# A nanobody against a Sphingomonadales copper-binding protein

The surface covered by the starting nanobody was a patch of β-strand and two neighbouring loops on a copper-binding protein from Sphingomonadales. One loop presented a tryptophan and a proline, the other a glycine and a glutamate, and the strands offered methionines, threonines and accessible backbone.

Target sequence: MKKTLMIATLMAVPLTLSACGKKTEQPAPVATQAMDKQAMDAMAAPAAPKTGSGEGKVVSVNASTGAITIEHGPIQQIDWPAMTMGFTAKPELLKGIAAGDKVAFEIKGSGENYEVTSIRKE

Starting nanobody: QVQLQESGGGLVQAGGSLRLSCAASGNPISDIVSGWYRQAPGKEREFVASINADDFTLYADSVKGRFTISRDNAKNTVYLQMNSLKPEDTAVYYCAVSLDPYFFFRNSYDYWGQGTQVTVSS

Predicted structure:
């Protein structure tokens, strides 16, 4: 289980020793000691989103749903090989993008959902 | 139309392993995206792992390094090997497929299995 984190209580120094009354027993924190990463990664600090940039050819686009499929080269920042993959994007970004276009793009995401955050024709 | 049948769930001690299977009929899984999702009581369904037509895999951070998705095209079956199981992995596990070979968009899965229960006791 994890987190994050260190044992060091990160609170700013609470200068008021008698101010305990304002935040009495709050929910027990689960991070008891230095988190053992493998034991409980615990807890799951939210995974940081991954970002990357790539170039490729648009295979298909549906601007009304915000869907775009790109046959792209490697995305080095996240160790993805060259492949064809679908992404989401805000529909405004997809205006003027059509199948067959060569594009440069940036992505952000985690797990199974990756979003194109910028895209331009080349 | 595709029908999916999960199997391989059960009760296992923490630290143990299980292998889930998802047999598909009606469409070859070699040309589509297959995924595993899970839902614990009182929680929303969450992504576990996916594999696309090019054998590219994605995993939720909470299972990376412990779970492995794979498929056997001759048996038209997708597998989830689950090692180092933890009580937090307790859930109903669902297999899902999308008819789009490259689209990992979470809400685009077209067919779902009935689920198989995995219970990890401490």
């Amino acid at each position: 289980m994890k987190k994050t984190l260190m044992i060091a209580t990160l609170m700013a120094v609470p200068l008021t020793l008698s101010a305990c009354g304002k935040k009495t027993e709050q929910p027990a924190p689960v991070a008891t000691q230095a988190m053992d990463k493998q034991a409980m990664d615990a807890m799951a600090a939210p995974a940081a989103p991954k970002t990357g940039s790539g170039e490729g050819k648009v295979v298909s686009v549906n601007a009304s749903t915000g869907a775009i499929t790109i046959e792209h080269g490697p995305i080095q920042q996240i160790d993805w090989p060259a492949m064809t993959m679908g992404f989401t994007a805000k529909p405004e970004l997809l205006k003027g993008i059509a199948a067959g276009d060569k594009v440069a793009f940036e992505i952000k995401g985690s797990g199974e959902n990756y979003e194109v955050t910028s895209i331009r024709k080349e | 139309q595709v029908q999916l049948q999960e199997s391989g769930g059960g009760l296992v001690q923490a630290g143990g392993s299980l292998r889930l299977s998802c047999a598909a009929s009606g469409n070859p899984i070699s040309d589509i995206v297959s995924g595993w999702y899970r839902q614990a009581p009182g929680k929303e369904r969450e992504f576990v792992a996916s594999i696309n037509a090019d054998d590219f895999t994605l995993y939720a951070d909470s299972v990376k390094g412990r779970f492995t998705i794979s498929r056997d095209n001759a048996k038209n079956t997708v597998y989830l090997q689950m090692n180092s199981l933890k009580p937090e992995d307790t859930a109903v596990y669902y297999c899902a497929v999308s008819l789009d070979p490259y689209f990992f968009f979470r809400n685009s899965y077209d067919y779902w299995g009935q689920g198989t229960q995995v219970t990890v006791s401490s």

Numbering is sequential along each chain and follows no antibody scheme. Every structure and effect described here came from computational prediction, and none was measured.

At the outset, the binder's CDR2 laid F56 against target W80, P81 and M83, with L58 also on W80. From CDR3, Y102, F103 and F104 covered target T69 and the stretch from T84 to G86. Framework residues Y37 and F47 met the target's G111–E112 loop. In each round, a script made substitutions in the incumbent, the best design up to that point.

## Round 1: N52→D + Y59→W

The N52→D + Y59→W variant was predicted to bind less tightly than the incumbent. In the binder's CDR2, N52 had made no consistent contact and Y59 had only grazed target G111, yet the variant could not be placed with confidence. A new negative charge or a bulky indole may have disturbed the loop, but the old contacts did not explain the loss.

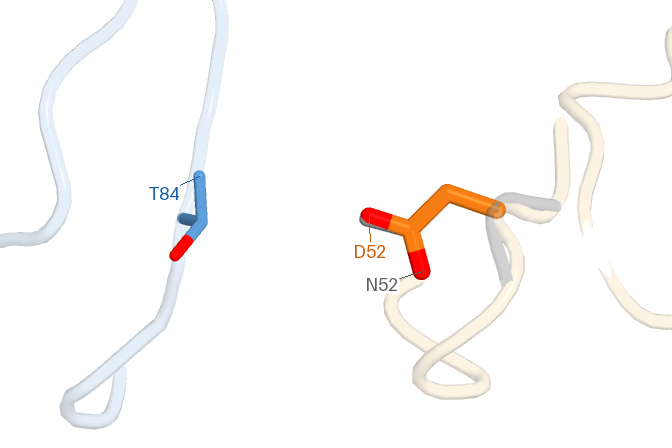
N52→D overlaid on the earlier pose near target T84, with the old side chain gray, the new one orange and target residues blue. These views use one predicted model apiece and draw its polar contacts as dashes; the text goes by what most predictions agree on, which may be fewer bonds.

## Round 2: F56→Y + Y102→L + Y109→M

Once F56→Y + Y102→L + Y109→M was introduced, the modelled interaction weakened, and no reliable pose emerged. Binder F56 had rested on the nonpolar group of target W80, P81 and M83, where an added hydroxyl might be hard to accommodate. Binder Y102 had packed against target T69 and T84 while forming a backbone hydrogen bond with G86, and Y109 had merely brushed E112. Any of the three substitutions could have been responsible.

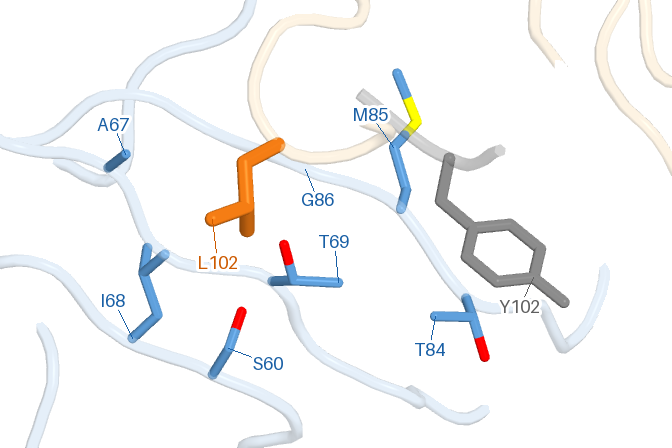
Y102→L overlaid on the earlier pose, beside target T69, T84, M85 and G86.

## Round 3: L58→Q

On its own, L58→Q lowered the predicted affinity. The binder's leucine had lain against target W80, and with glutamine the docking became uncertain. I inferred that the indole was better served by a compact hydrocarbon neighbour than by a flexible amide, which needs hydrogen-bond partners when shielded from water.

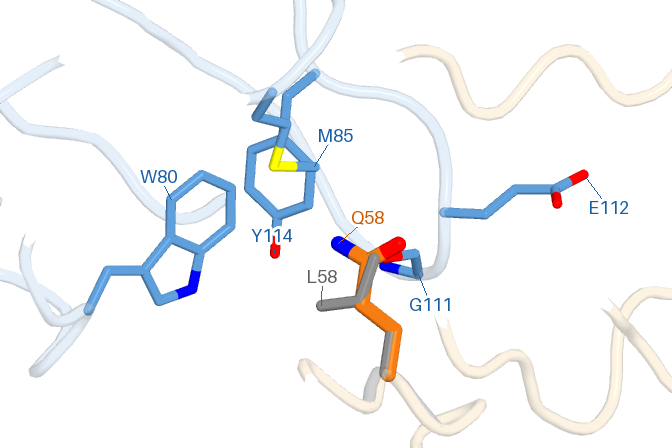
L58→Q overlaid on the earlier pose, with target W80, M85, G111, E112 and Y114.

## Round 4: L58→Y + F103→Q + F105→T

The L58→Y + F103→Q + F105→T form was expected to grip the target less tightly, and it had no convincing pose. It put a larger ring where binder L58 had met target W80 and removed the F103 ring from target G86. Glycine, lacking a side chain, lets a flat ring lie close to the backbone. Binder F105 had only skimmed target T88 and N113, so I suspected the other two substitutions, though none was isolated.

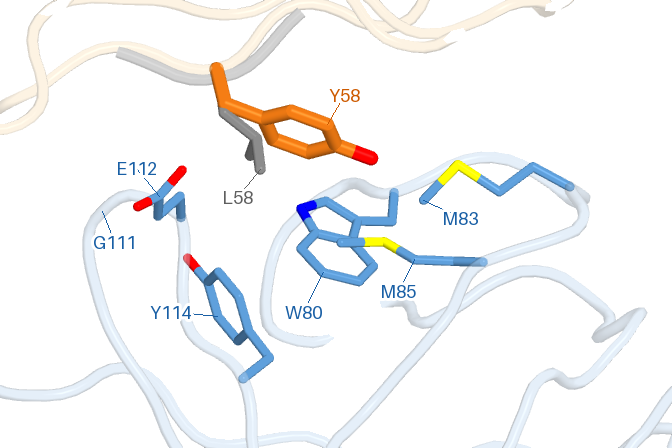
L58→Y overlaid on the earlier pose, among target residues including W80, M83, M85 and E112.

## Round 5: Y102→S

Against the incumbent, Y102→S lost on computed affinity. Serine kept a hydroxyl and could in principle have kept the backbone bond to target G86, but the variant found no well-defined position. The likely cost was the binder's tyrosine ring, whose broad face had covered target T69 and T84 and may have held the backbone in register.

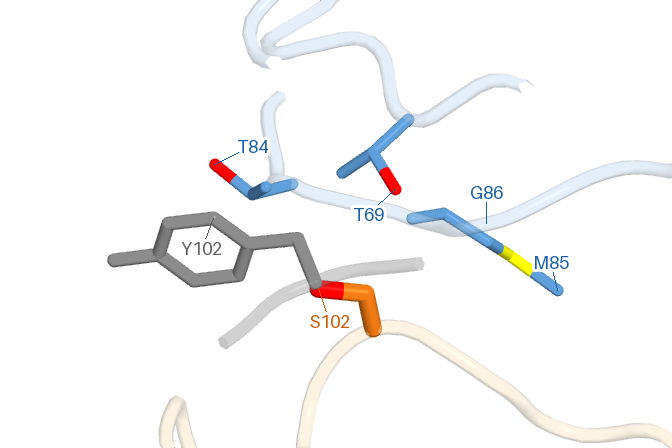
Y102→S with target T69, T84, M85 and G86.

## Round 6: N52→K + L58→Q + Y102→N

The predicted outcome for N52→K + L58→Q + Y102→N was a loss, again without a trustworthy pose. L58→Q had already been unfavorable alone, and asparagine offered little to replace the binder's Y102 ring on target T69 and T84. The effect of lysine at binder position 52, previously without a steady contact, could not be separated from these.

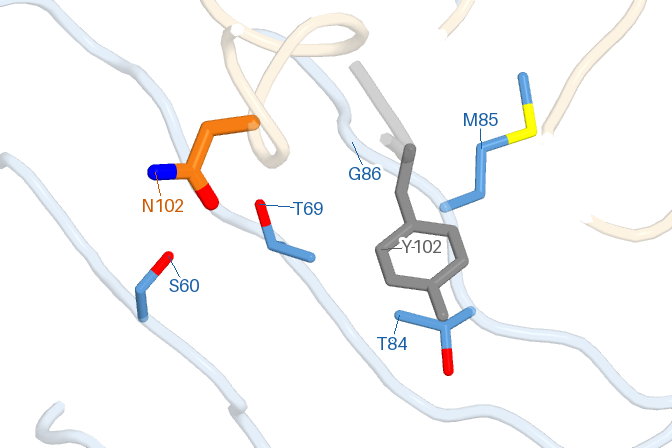
Y102→N overlaid on the earlier pose, near target T69, T84, M85 and G86.

## Round 7: F105→S

Taken alone, F105→S was predicted to bind more tightly than the incumbent. In CDR3, the phenylalanine had made only glancing contact with target T88 and N113, and the serine was similarly light on E112 and N113. The pose shifted, however, and the new contacts appeared nearby: binder Y102 reached target M85, and F103 reached F87 and T88. Removing a bulky, underused ring probably let the loop settle against the strand. F105→S was carried forward.

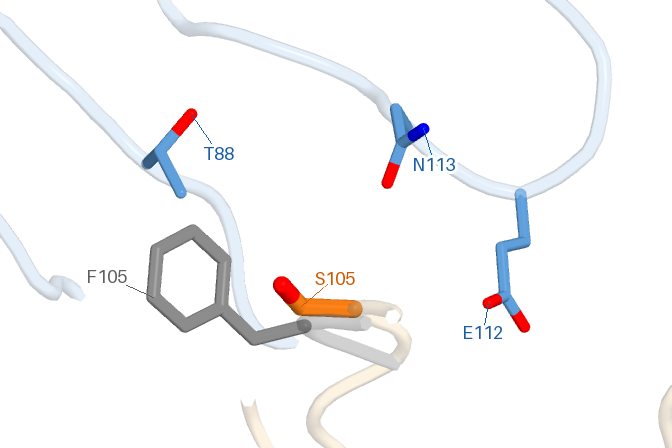
F105→S with target T88, E112 and N113.

## Round 8: I32→Y

With I32→Y introduced, the modelled interaction stayed about as strong as before. The pose moved, but neither side chain at this CDR1 position made lasting contact with the target, so the extra aromatic surface apparently had nothing to cover. The incumbent kept I32.

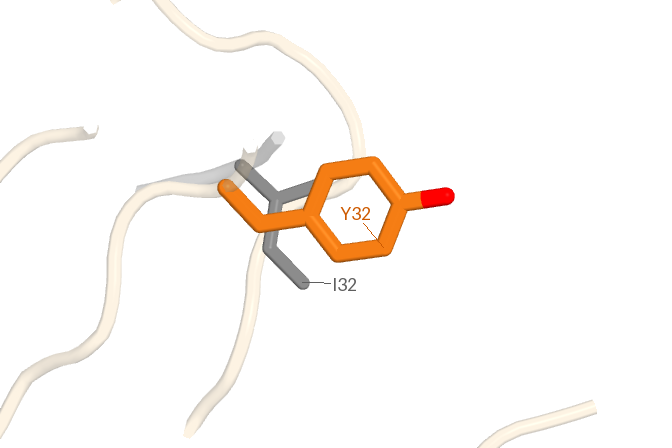
I32→Y, with no target residue close enough to be drawn.

## Round 9: D54→K + D100→F + R106→H

Together, D54→K + D100→F + R106→H improved the predicted affinity. Binder positions 54 and 100 had no steady target contact before or after. R106 had made a backbone hydrogen bond to target E112, whereas H106 made one to N113 and also packed against it.

The pose shifted too. The backbone pairing with target G86 passed from binder Y102 to F103, suggesting that CDR3 had slid along the strand. Binder F103 gained packing on target M85 and F104 on G86, while Y102 left M85 and Y37 stopped packing on E112. No substitution could be credited individually, and all three entered the incumbent.

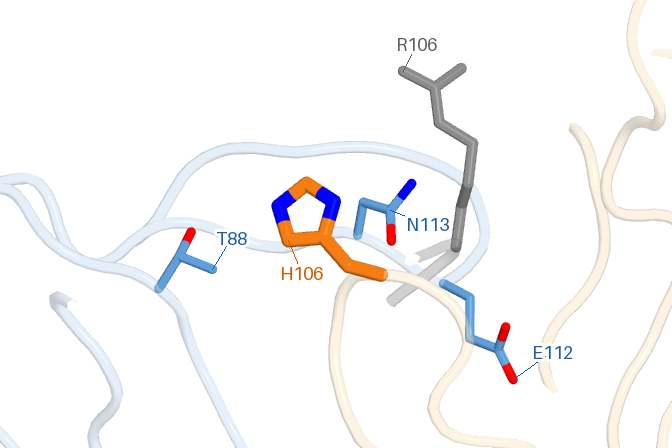
R106→H with target T88, E112 and N113.

## Round 10: L58→D

The L58→D form was computed to grip the target far less tightly, with no dependable pose. By now the binder's leucine packed against both W80 and E112 of the target. Aspartate would have withdrawn nonpolar surface from the indole and set a negative charge beside the glutamate. As with glutamine, a polar side chain seemed ill suited here.

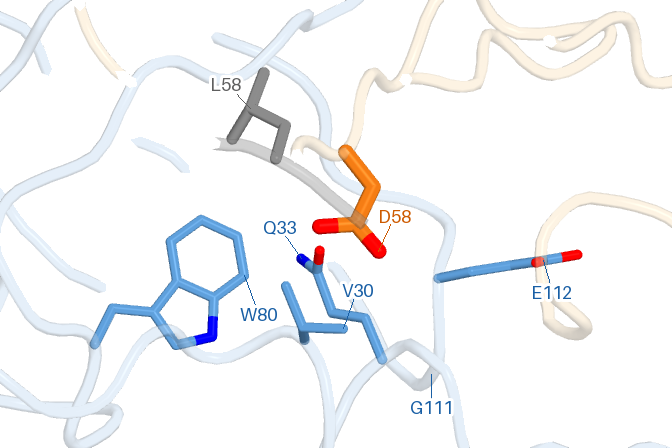
L58→D with target W80, G111 and E112, along with V30 and Q33.

## Round 11: A53→P + Y59→L

Against the incumbent, A53→P + Y59→L won on predicted affinity. Binder position 53 remained without a steady contact, and L59 grazed target G111 much as the tyrosine had. The pose shifted, but these contacts did not account for the gain. Proline restricts the backbone and might have steadied CDR2, although its effect was not separated from the leucine's. Both substitutions were kept.

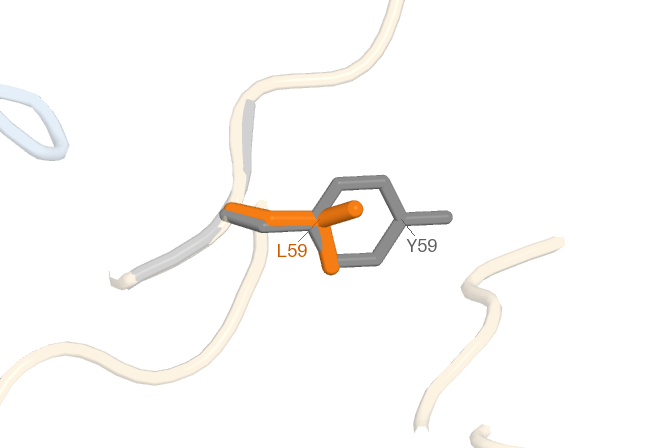
Y59→L, with the old binder overlaid on the new pose and no target residue near enough to be drawn.

## Round 12: L58→F + Y102→Q + F103→W

The modelled outcome for L58→F + Y102→Q + F103→W was a large loss, and the binder could not be docked convincingly. Its L58 had fitted against target W80 and E112, and Y102 against T69 and T84. Binder F103 had covered target M83 and M85 while pairing with the G86 backbone. Methionines generally suit aromatic partners, but the larger side chains at 58 and 103 may have crowded the site, and the ring at 102 was removed at the same time.

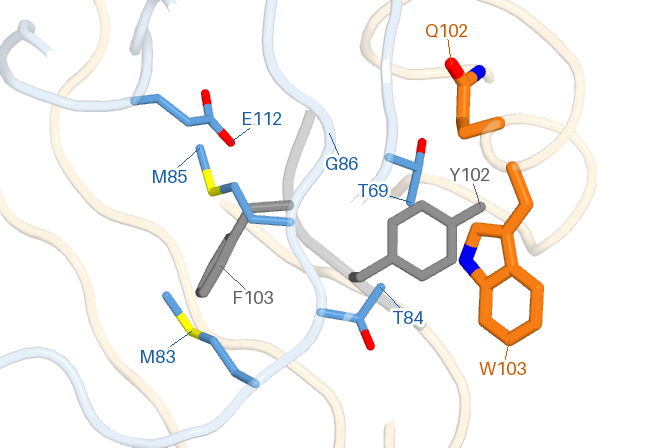
F103→W and Y102→Q overlaid on the earlier pose, with target T69, E112 and M83 through G86.

## Round 13: F56→H + L58→S + Y102→D

The F56→H + L58→S + Y102→D variant was predicted to bind much less tightly than the incumbent, and its placement was unresolved. Both binder residues on target W80 became smaller and more polar, and a carboxylate replaced the ring on target T69 and T84. Lost nonpolar packing on both patches was a plausible cause.

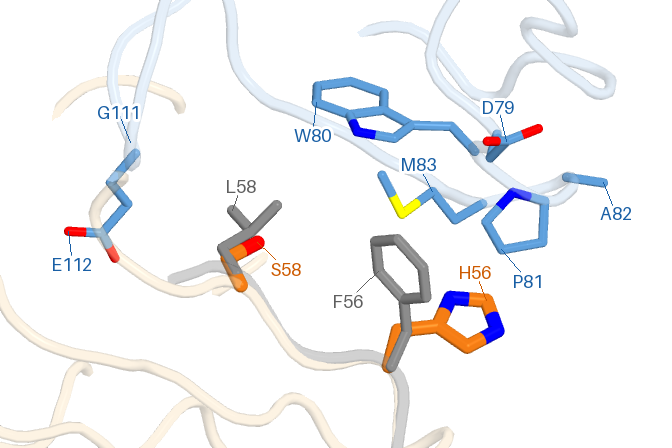
F56→H and L58→S overlaid on the earlier pose, with target D79 through M83, G111 and E112.

## Round 14: F56→I + Y102→F

Once F56→I + Y102→F was introduced, the computed interaction weakened sharply, leaving no credible pose despite the conservative chemistry. Branched isoleucine may not have spanned target W80, P81 and M83 as the binder's flat F56 ring had. Alternatively, the Y102 hydroxyl may have mattered near target T69 and T84, though it had shown no hydrogen bond. The pair could not distinguish these readings.

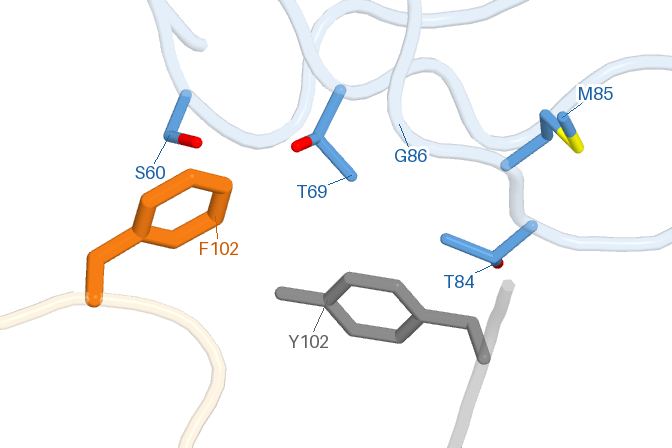
Y102→F overlaid on the earlier pose, beside target T69, T84, M85 and G86.

## Round 15: L58→N + Y102→R + F103→M

The combination L58→N + Y102→R + F103→M greatly reduced the expected affinity and gave no settled binding mode. It put an amide beside target W80 once more. It also exchanged the binder's rings on target T69 and T84 and on M83 and M85 for flexible chains, which probably reproduced that flat packing poorly.

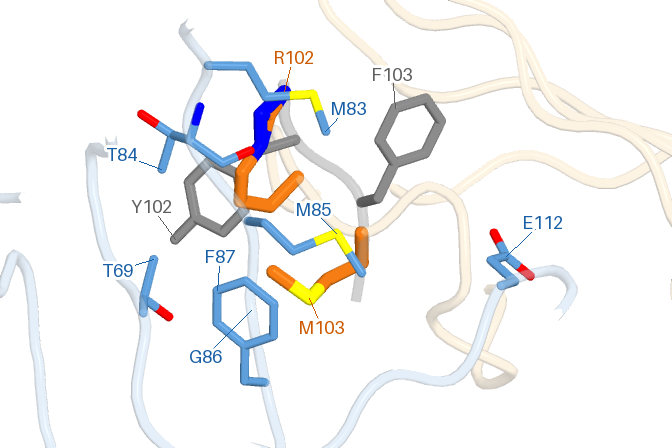
F103→M and Y102→R overlaid on the earlier pose, with target T69, E112 and M83 through F87.

## Round 16: Y102→T + Y109→H

The Y102→T + Y109→H form was predicted to hold the target far more weakly, and its pose was uncertain. Threonine, like serine, lacked the ring that had covered target T69 and T84. Binder Y109, once peripheral, now packed on target E112 and hydrogen-bonded to it, and the shorter histidine may not have reached. Either change could have contributed.

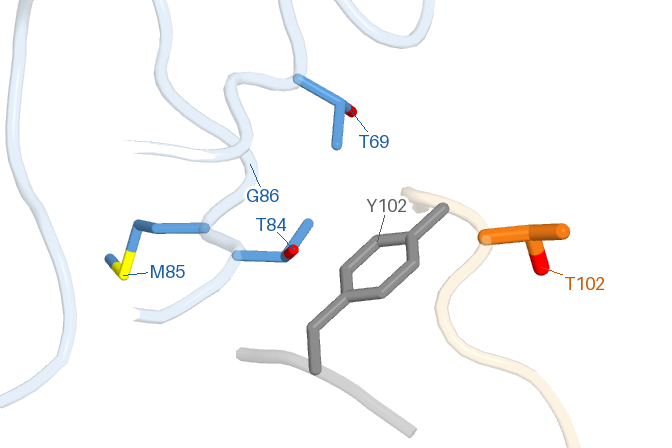
Y102→T overlaid on the earlier pose, with target T69, T84, M85 and G86.

## The resulting design

The best design was the incumbent from round 11, carrying A53→P + D54→K + Y59→L + D100→F + F105→S + R106→H. It was predicted to bind far better than the start, with a confidently modelled interface.

Its sequence: QVQLQESGGGLVQAGGSLRLSCAASGNPISDIVSGWYRQAPGKEREFVASINPKDFTLLADSVKGRFTISRDNAKNTVYLQMNSLKPEDTAVYYCAVSLFPYFFSHNSYDYWGQGTQVTVSS

Binder S105 was by then well engaged. It paired backbone to backbone with target G86, made further hydrogen bonds to the backbones of G86 and Y114, and packed on F87 and N113. Binder H106 lay against target T88.

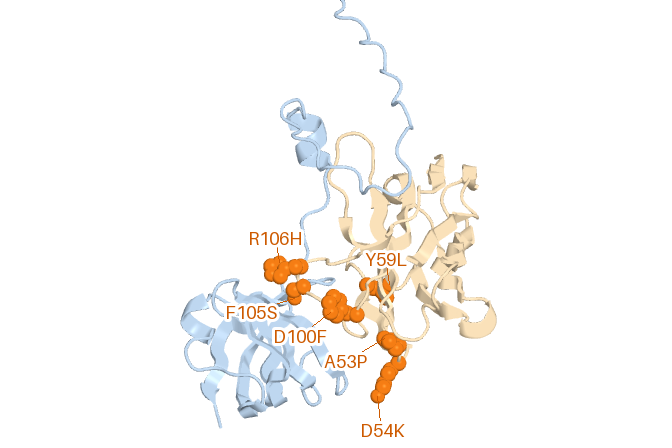
The whole final complex, with the target pale blue, the binder pale orange and side chains that differ from the start as orange spheres.

## What this target wants from a binder

The predictions favored nonpolar cover around target W80, supplied by phenylalanine at binder position 56 and leucine at 58. Along the strands, they favored tyrosine at 102 on target T69 and T84, phenylalanines at 103 and 104 over M83, M85 and G86, and a small serine at 105, with backbone pairing to G86. Binder tyrosines 37 and 109 provided hydrogen bonds to target E112, and F47 packed alongside.

The evidence was clearest at 58, 102 and 105, which were each changed alone. Positions 56, 103 and 109 changed only in combinations, and 37, 47 and 104 were never varied. The predictions argued against polar or acidic residues at 58, loss of the ring at 102, and a return to phenylalanine at 105. Every variant that altered 56, 58, 102 or 103 fared worse, while the predicted gains came from positions around that core.